Reshaping a minibinder against an archaeal winged helix-turn-helix regulator

The surface this binder covers is mostly helical, with leucines, isoleucines and aromatic rings set among charged and polar side chains. It belongs to a winged helix-turn-helix transcriptional regulator from an unclassified Candidatus Bathyarchaeota organism, and the sequence may be just one domain of that protein. All structures and binding effects here are inferred by computation, not observed.

Target: MYIFSQPRKKDYPTPEFNNILENIQDIKREITEFGLKTENKMAYFRLIKRVDSLEHSIQLHSKQLDQLEQALMTAASTKLTEKQRTILHWLTTRYDDDEVYTNLIKQLSEELEIPESTVRWNLRGLRDADLINAGTKDNKGVPVSLTMMGKIMANYAYNI

Starting binder, 89 residues: RRELEKIRKEAKKLFKKAASAASSGDPSFDGFRDFIRAMKLAGLVQLELILRNLPKYSPDELEAFLDETKEDLRSYQKEFFKFVRKFLS

The predicted pose of the binder on its target:
Amino acid sequence: MYIFSQPRKKDYPTPEFNNILENIQDIKREITEFGLKTENKMAYFRLIKRVDSLEHSIQLHSKQLDQLEQALMTAASTKLTEKQRTILHWLTTRYDDDEVYTNLIKQLSEELEIPESTVRWNLRGLRDADLINAGTKDNKGVPVSLTMMGKIMANYAYNI
Amino acid sequence: RRELEKIRKEAKKLFKKAASAASSGDPSFDGFRDFIRAMKLAGLVQLELILRNLPKYSPDELEAFLDETKEDLRSYQKEFFKFVRKFLS
């Protein structure tokens, strides 16, 4: 039984986060002006650089979290077939991230006793849902791997 | 010094409250979103408060507080991954 509710309104930022971000930028400008007027000029410039580094780290993690949320909504909305769930489980437990796409189809077909055409169709669905990475530019010589969302969803699919 | 610790403690309380609420019920996208918002808010609140109090403290005191804030963010990240595992179980 699926538990996820309908899609959320996520493109509207909250005033609290945006206000805090604006305040941080305003205060950094004020610190720069203050630092130019004090005997501890170098110490305050060093502090500003550290604040910038920490702010960058927070924003990077925030973007990664937004991407994870987006991927979860996408995967839930596409619904996984039973064979796709079995393939995801196999990819987390038995697979060594060492086969290109065409060889993986053959291996899964043999291991799961499913026709290659059926495996190919189900793998295409996993790729389209961003649950596996088959290479965006070069499909030859790049081993298939689970995306971060693929690893997360594999655990979810196993417990259904 | 004591003011900086008070600020840090308040930010940690905000994170802990949001994390507890997100973890207390059945897994949901709303709980997941609340956890993400809690992580963003805790970090940004600490940065804003440091910046607002900058003239009140020595550079050395502010450097120490930034080190502690960095460690708090690592701790929040660890709690987030624990939530993700629970969300999926």

Each candidate is built from the best design so far, called the reference, and compared with it. Substitutions are always in the binder. The starting design is the first reference, and the modelling cannot place it reliably on the target.

The first candidate changes Leu51 to Ala in helix 2, along with Leu62 to Val and Leu66 to Val in helix 3. None of these leucines has a known partner. Predicted binding is weaker, and the placement stays uncertain. Each substitution removes hydrophobic bulk, which could cost packing within the binder or against the target.

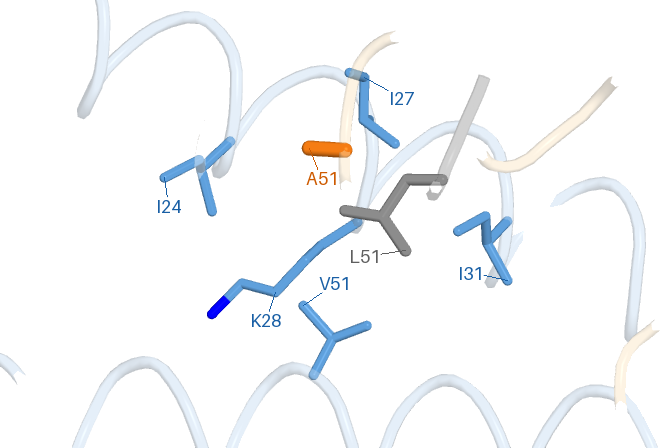
Leu51 to Ala near target Ile24, Ile27 and Ile31, with the old side chain gray, the new one orange and target residues blue. Only one of the repeated predictions is pictured each time, with dashes for its possible hydrogen bonds; only those that persist from model to model count as bonds in the text.

Next come Ile36 to Val and Leu51 to Phe in helix 2, with Glu63 to Gln in helix 3, again with no established contacts. The result is weaker predicted binding. Position 51 has now been made both smaller and larger, but the accompanying changes obscure its part.

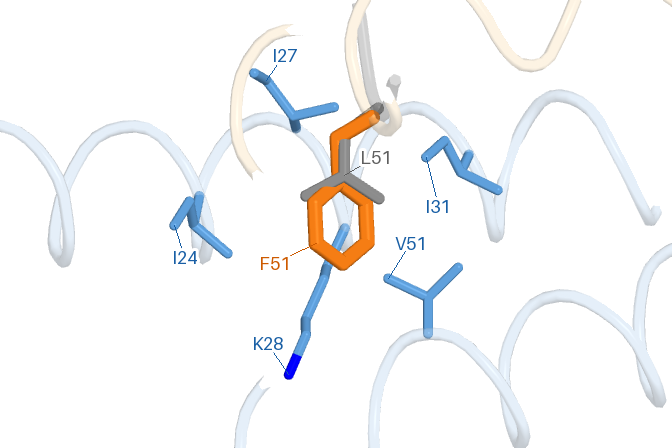
Leu51 to Phe near target Ile24, Ile27 and Val51, with the old binder superimposed on the new pose.

Another candidate combines Phe29 to Met and Lys40 to Asp in helix 2 with Thr69 to Val in helix 3. What the old residues touch is unknown. Predicted binding hardly moves, despite the charge reversal at position 40, and no dependable pose emerges to explain why.

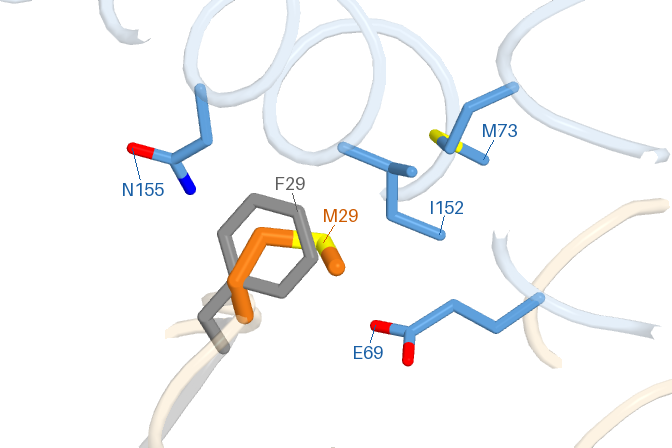
Phe29 to Met near target Glu69, Met73 and Ile152, with the old binder superimposed.

Arg74 to Asp, on its own, reverses a charge at a helix 3 position with no assigned partner. It leaves predicted binding about the same. With the binder still unplaced, this says little about what the position could do in a settled interface.

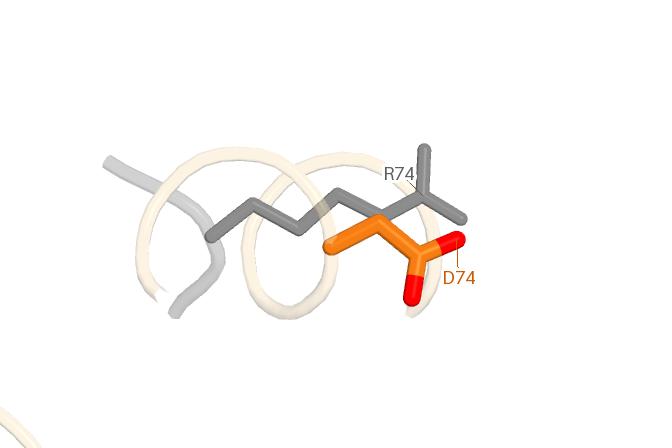
Arg74 to Asp, with no target residue close enough to draw.

Phe32 to Leu, Lys40 to Glu and Leu41 to Met all alter helix 2, where the contacts remain undefined. There is no appreciable change in predicted binding. The hydrophobic positions stay hydrophobic, and a second acidic replacement for Lys40 passes without a visible net effect.

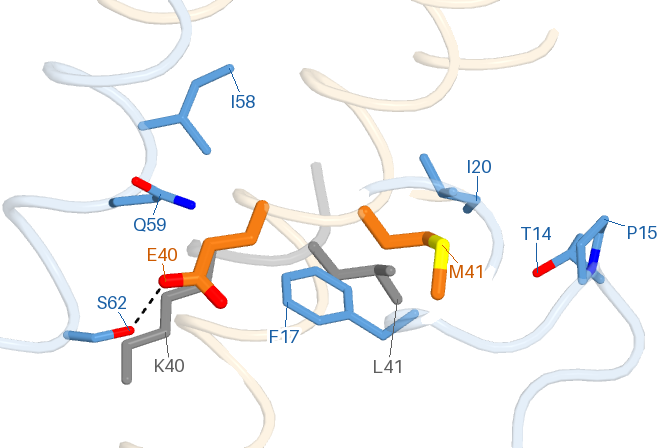
Lys40 to Glu and Leu41 to Met near target Phe17, Ile20, Ile58 and Gln59.

Leu51 to Met exchanges a branched side chain, its partners still unknown, for a flexible one of similar size. Predicted binding comes out weaker. This isolated change suggests that leucine's shape matters here, which would also fit the Ala and Phe candidates, though no reliable contacts confirm it.

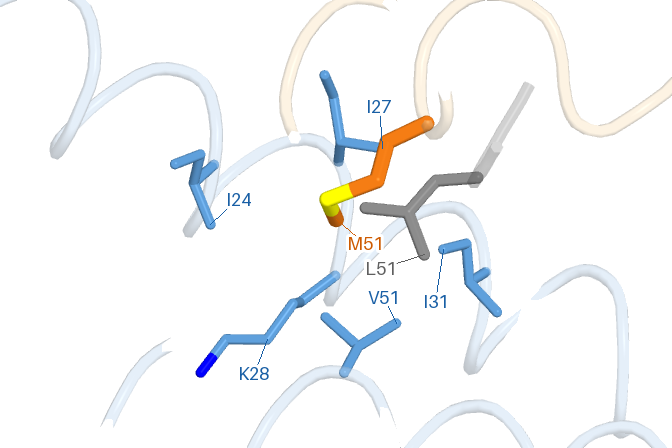
Leu51 to Met near target Ile24, Ile27, Ile31 and Val51.

Near the end of helix 3, Leu88 to His puts a polar ring in place of a leucine with no established contact. Predicted binding is essentially unchanged and the pose remains unresolved, so the starting design shows no preference between them.

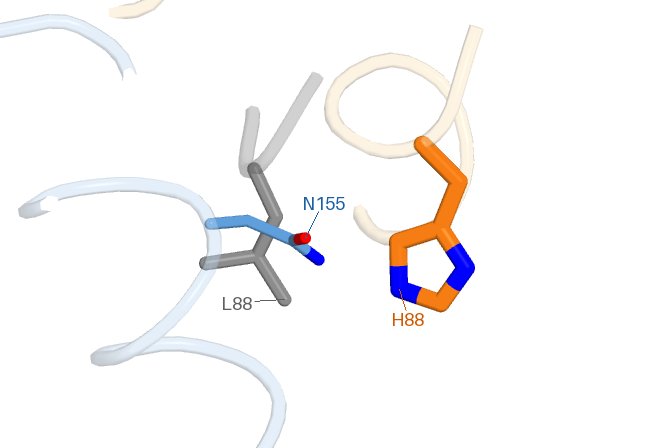
Leu88 to His near target Asn155, with the old binder superimposed.

Phe29 to Ala and Arg37 to Lys in helix 2 are joined by Asp67 to Glu in helix 3, all without known partners. Together they make predicted binding weaker. Alanine gives up bulk that methionine kept at position 29, a possible cause, but the other substitutions preserve charge while changing reach and could also contribute.

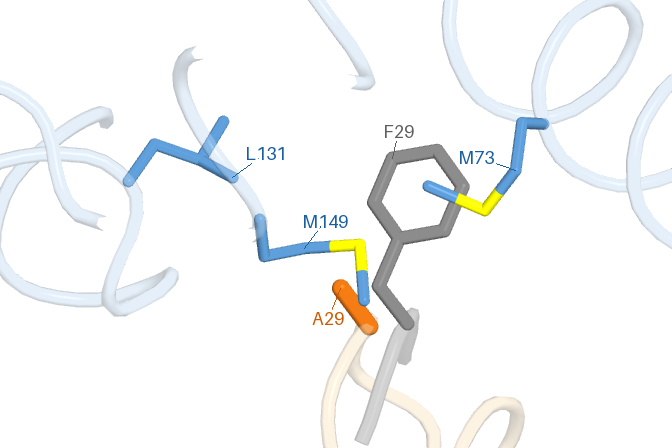
Phe29 to Ala near target Met73, Leu131 and Met149, with the old binder superimposed.

Gln77 to Met replaces a polar amide in helix 3, also without defined contacts, with a nonpolar side chain. The candidate and the reference are about level in predicted binding. This added hydrophobic surface is not enough to settle the pose.

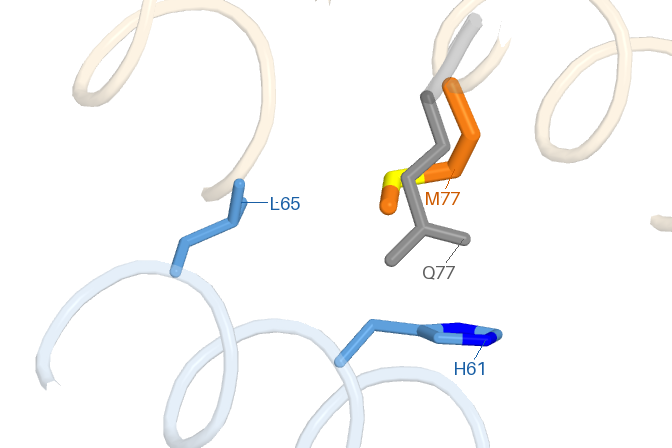
Gln77 to Met near target His61 and Leu65.

Asp30 to Trp, Val45 to Ala and Leu47 to Pro change helix 2 at positions whose partners are likewise uncertain. Weaker predicted binding follows. Proline is a plausible cause, since it lacks the backbone NH that a helix needs for hydrogen bonding, but it is not tested alone.

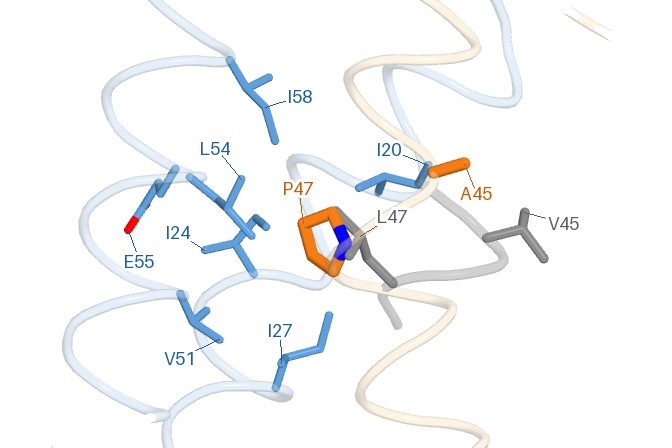
Leu47 to Pro and Val45 to Ala near target Ile24, Leu54, Glu55 and Ile58.

Leu66 to Glu introduces a charge in helix 3, at a leucine not yet tied to any target residue. Predicted binding is weaker, still without a trustworthy pose. Taken with the earlier candidate containing Val66, this suggests that the position prefers a full-sized hydrophobic side chain.

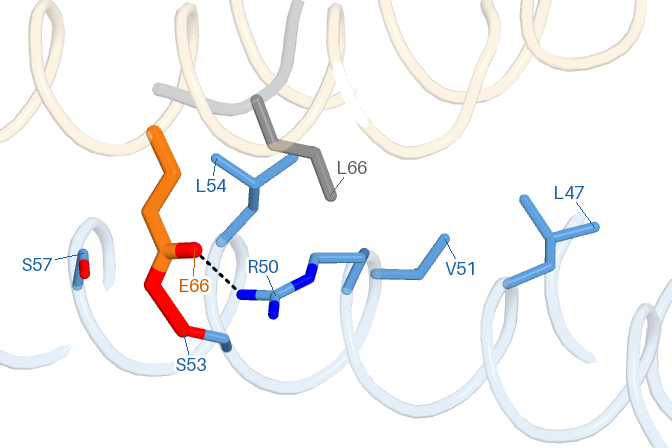
Leu66 to Glu near target Leu47, Arg50, Val51 and Leu54.

Tyr57 to Arg falls in the loop between helices 2 and 3, where the tyrosine has no known contact. The exchange makes little difference to predicted binding, perhaps because this loop position tolerates varied chemistry.

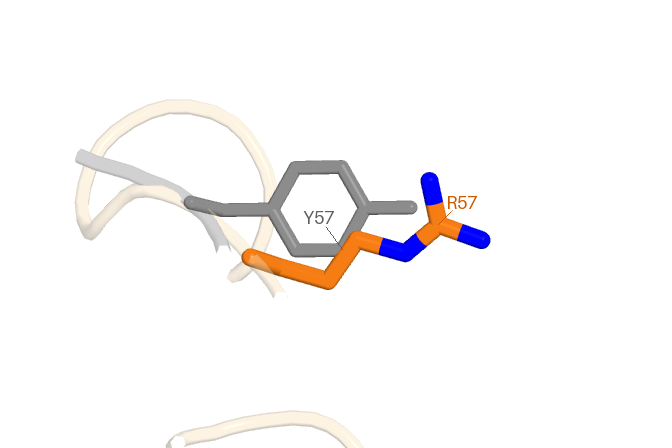
Tyr57 to Arg, with no target residue within drawing range.

Leu44 to Gln and Leu47 to Ala in helix 2 accompany Phe87 to Asp in helix 3. None of the old residues has an assignable partner. For this combination, predicted binding is weaker. Every substitution removes hydrophobic surface, a likely if unconfirmed reason. The reference is still the starting design.

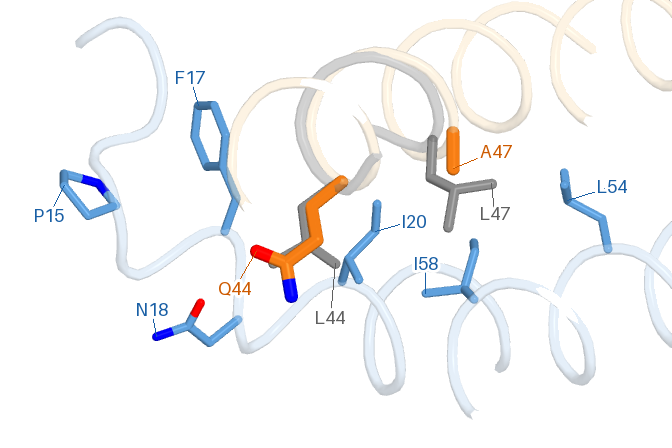
Leu44 to Gln and Leu47 to Ala near target Phe17, Ile20 and Ile58, with the old binder superimposed.

Leu44 to Tyr puts an aromatic ring at one of those same helix 2 positions, where leucine has no defined contacts. Predicted binding is stronger, and the binder now takes a credible pose. Tyr44 nestles against target Phe17, Leu21, Ile24 and Ile58. Its broad ring probably fills this hydrophobic patch better than leucine or polar glutamine can, anchoring the helix. This candidate becomes the reference.

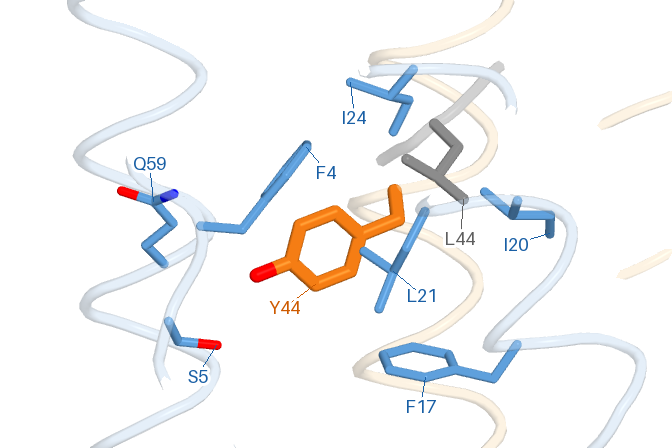
Leu44 to Tyr among target Phe17, Leu21, Ile24 and Gln59.

On that background, Leu54 to Tyr in helix 2 is combined with Arg74 to Asp and Gln77 to Met in helix 3. Beforehand, Leu54 rests against target Ile31 and Leu47, Arg74 makes no persistent contact, and Gln77 lies against target His61. Predicted binding is much stronger, and all three substitutions carry forward.

Tyr54 spreads across target Ile27, Glu30, Ile31 and Phe34 and hydrogen bonds to Glu30, chemistry that suits a nonpolar patch with an acidic edge. Asp74 hydrogen bonds to target His61, while Met77 keeps the His61 contact and adds Leu65. The pose shifts too. Binder Met39 reaches target Leu65 and binder Leu66 meets target Leu54, while binder Leu51 leaves target Ile24 and binder Pro55 leaves target Phe34. Binder Glu63 trades a salt bridge with target Arg50 for a hydrogen bond to the backbone of target Leu47. Asp74 and Met77 were each neutral in the starting design, but may count once Tyr44 is present, so Tyr54 cannot take sole credit.

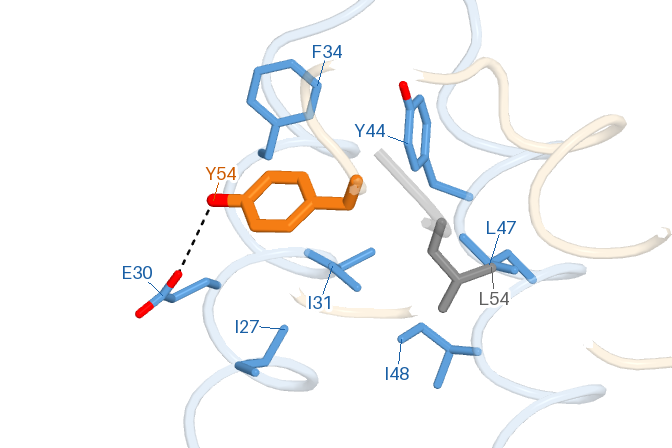
Leu54 to Tyr beside target Ile27, Glu30, Ile31 and Phe34.

Arg33 to Met in helix 2 then comes with Asp60 to Glu and Glu63 to Ser in helix 3. In the reference, Arg33 leans on target Met149, Asp60 grazes target Arg46, and Glu63 lies against target Leu47, bonded to its backbone. This candidate has stronger predicted binding and becomes the reference.

Met33 sits against target Glu69, Leu72 and Met73. Glu60 only brushes target Asn40 and Ala43, and Ser63, without the hydrogen bond, lightly skims Arg46, Leu47 and Arg50. Binder Ile36 gains contact with target Leu68, binder Lys40 with target Leu65, and binder Arg37 forms a salt bridge with target Glu69. Binder Leu51 loses target Ile31, and binder Leu66 loses target Leu54. Methionine may seat this end of helix 2 more snugly on a largely nonpolar patch, although the substitutions are not tested separately.

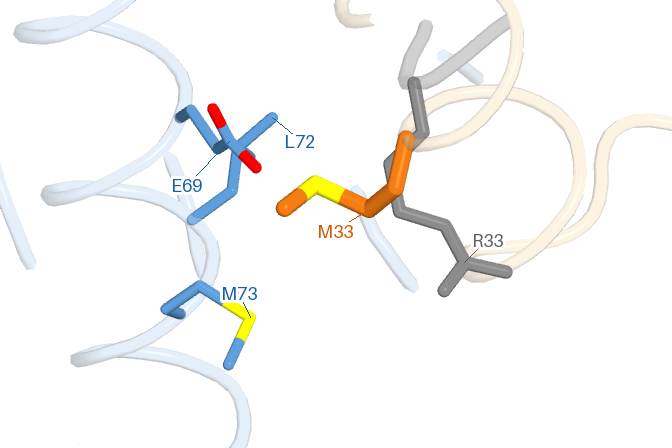
Arg33 to Met beside target Glu69, Leu72 and Met73, with the old binder superimposed.

This is the best design overall, with a confidently modelled interface and far stronger predicted binding than the start. It carries Met33, Tyr44, Tyr54, Glu60, Ser63, Asp74 and Met77.

Final binder: RRELEKIRKEAKKLFKKAASAASSGDPSFDGFMDFIRAMKLAGYVQLELILRNYPKYSPEELSAFLDETKEDLDSYMKEFFKFVRKFLS

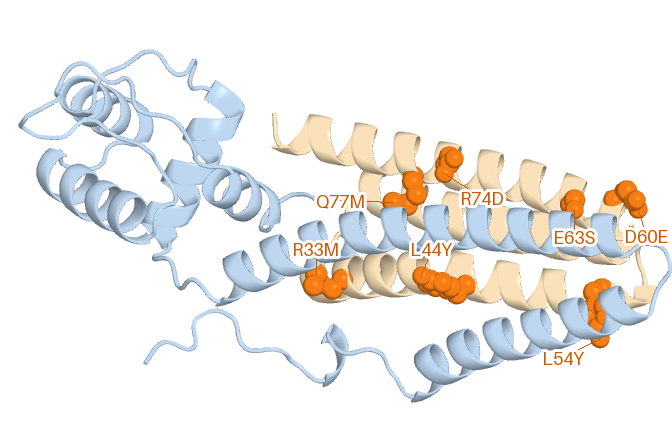
The final complex, with the target pale blue, the binder pale orange and side chains that differ from the start as orange spheres.

Against this target, the predictions favor two binder helices presenting a long hydrophobic face with aromatic anchors. The clearest evidence is for tyrosine at binder position 44, against target Phe17, Leu21, Ile24 and Ile58. Tyrosine at 54, pairing with target Glu30 beside Ile31 and Phe34, and methionines at 33 and 77 have support as parts of combinations. In the final model, binder Leu47 covers target Ile24 and Ile58, binder Leu51 meets target Ile27 and Val51, and binder Leu66 lies against target Arg50 and Val51. Binder Phe29, Ile36, Phe80 and Phe81 extend the packing along the target stretch from Gln64 to Ala76.

Complementary polar groups line this face in the model. Binder Arg37 and Lys40 pair with target Glu69, Lys40 also with Asp66, binder Asp67 with target Arg50, and binder Asp74 with target His61. The predictions argue against replacing Leu51 with methionine or Leu66 with glutamate and, less directly, against proline inside helix 2 or trimming the hydrophobic face. They also favor retesting substitutions that look neutral before the binder has a settled pose.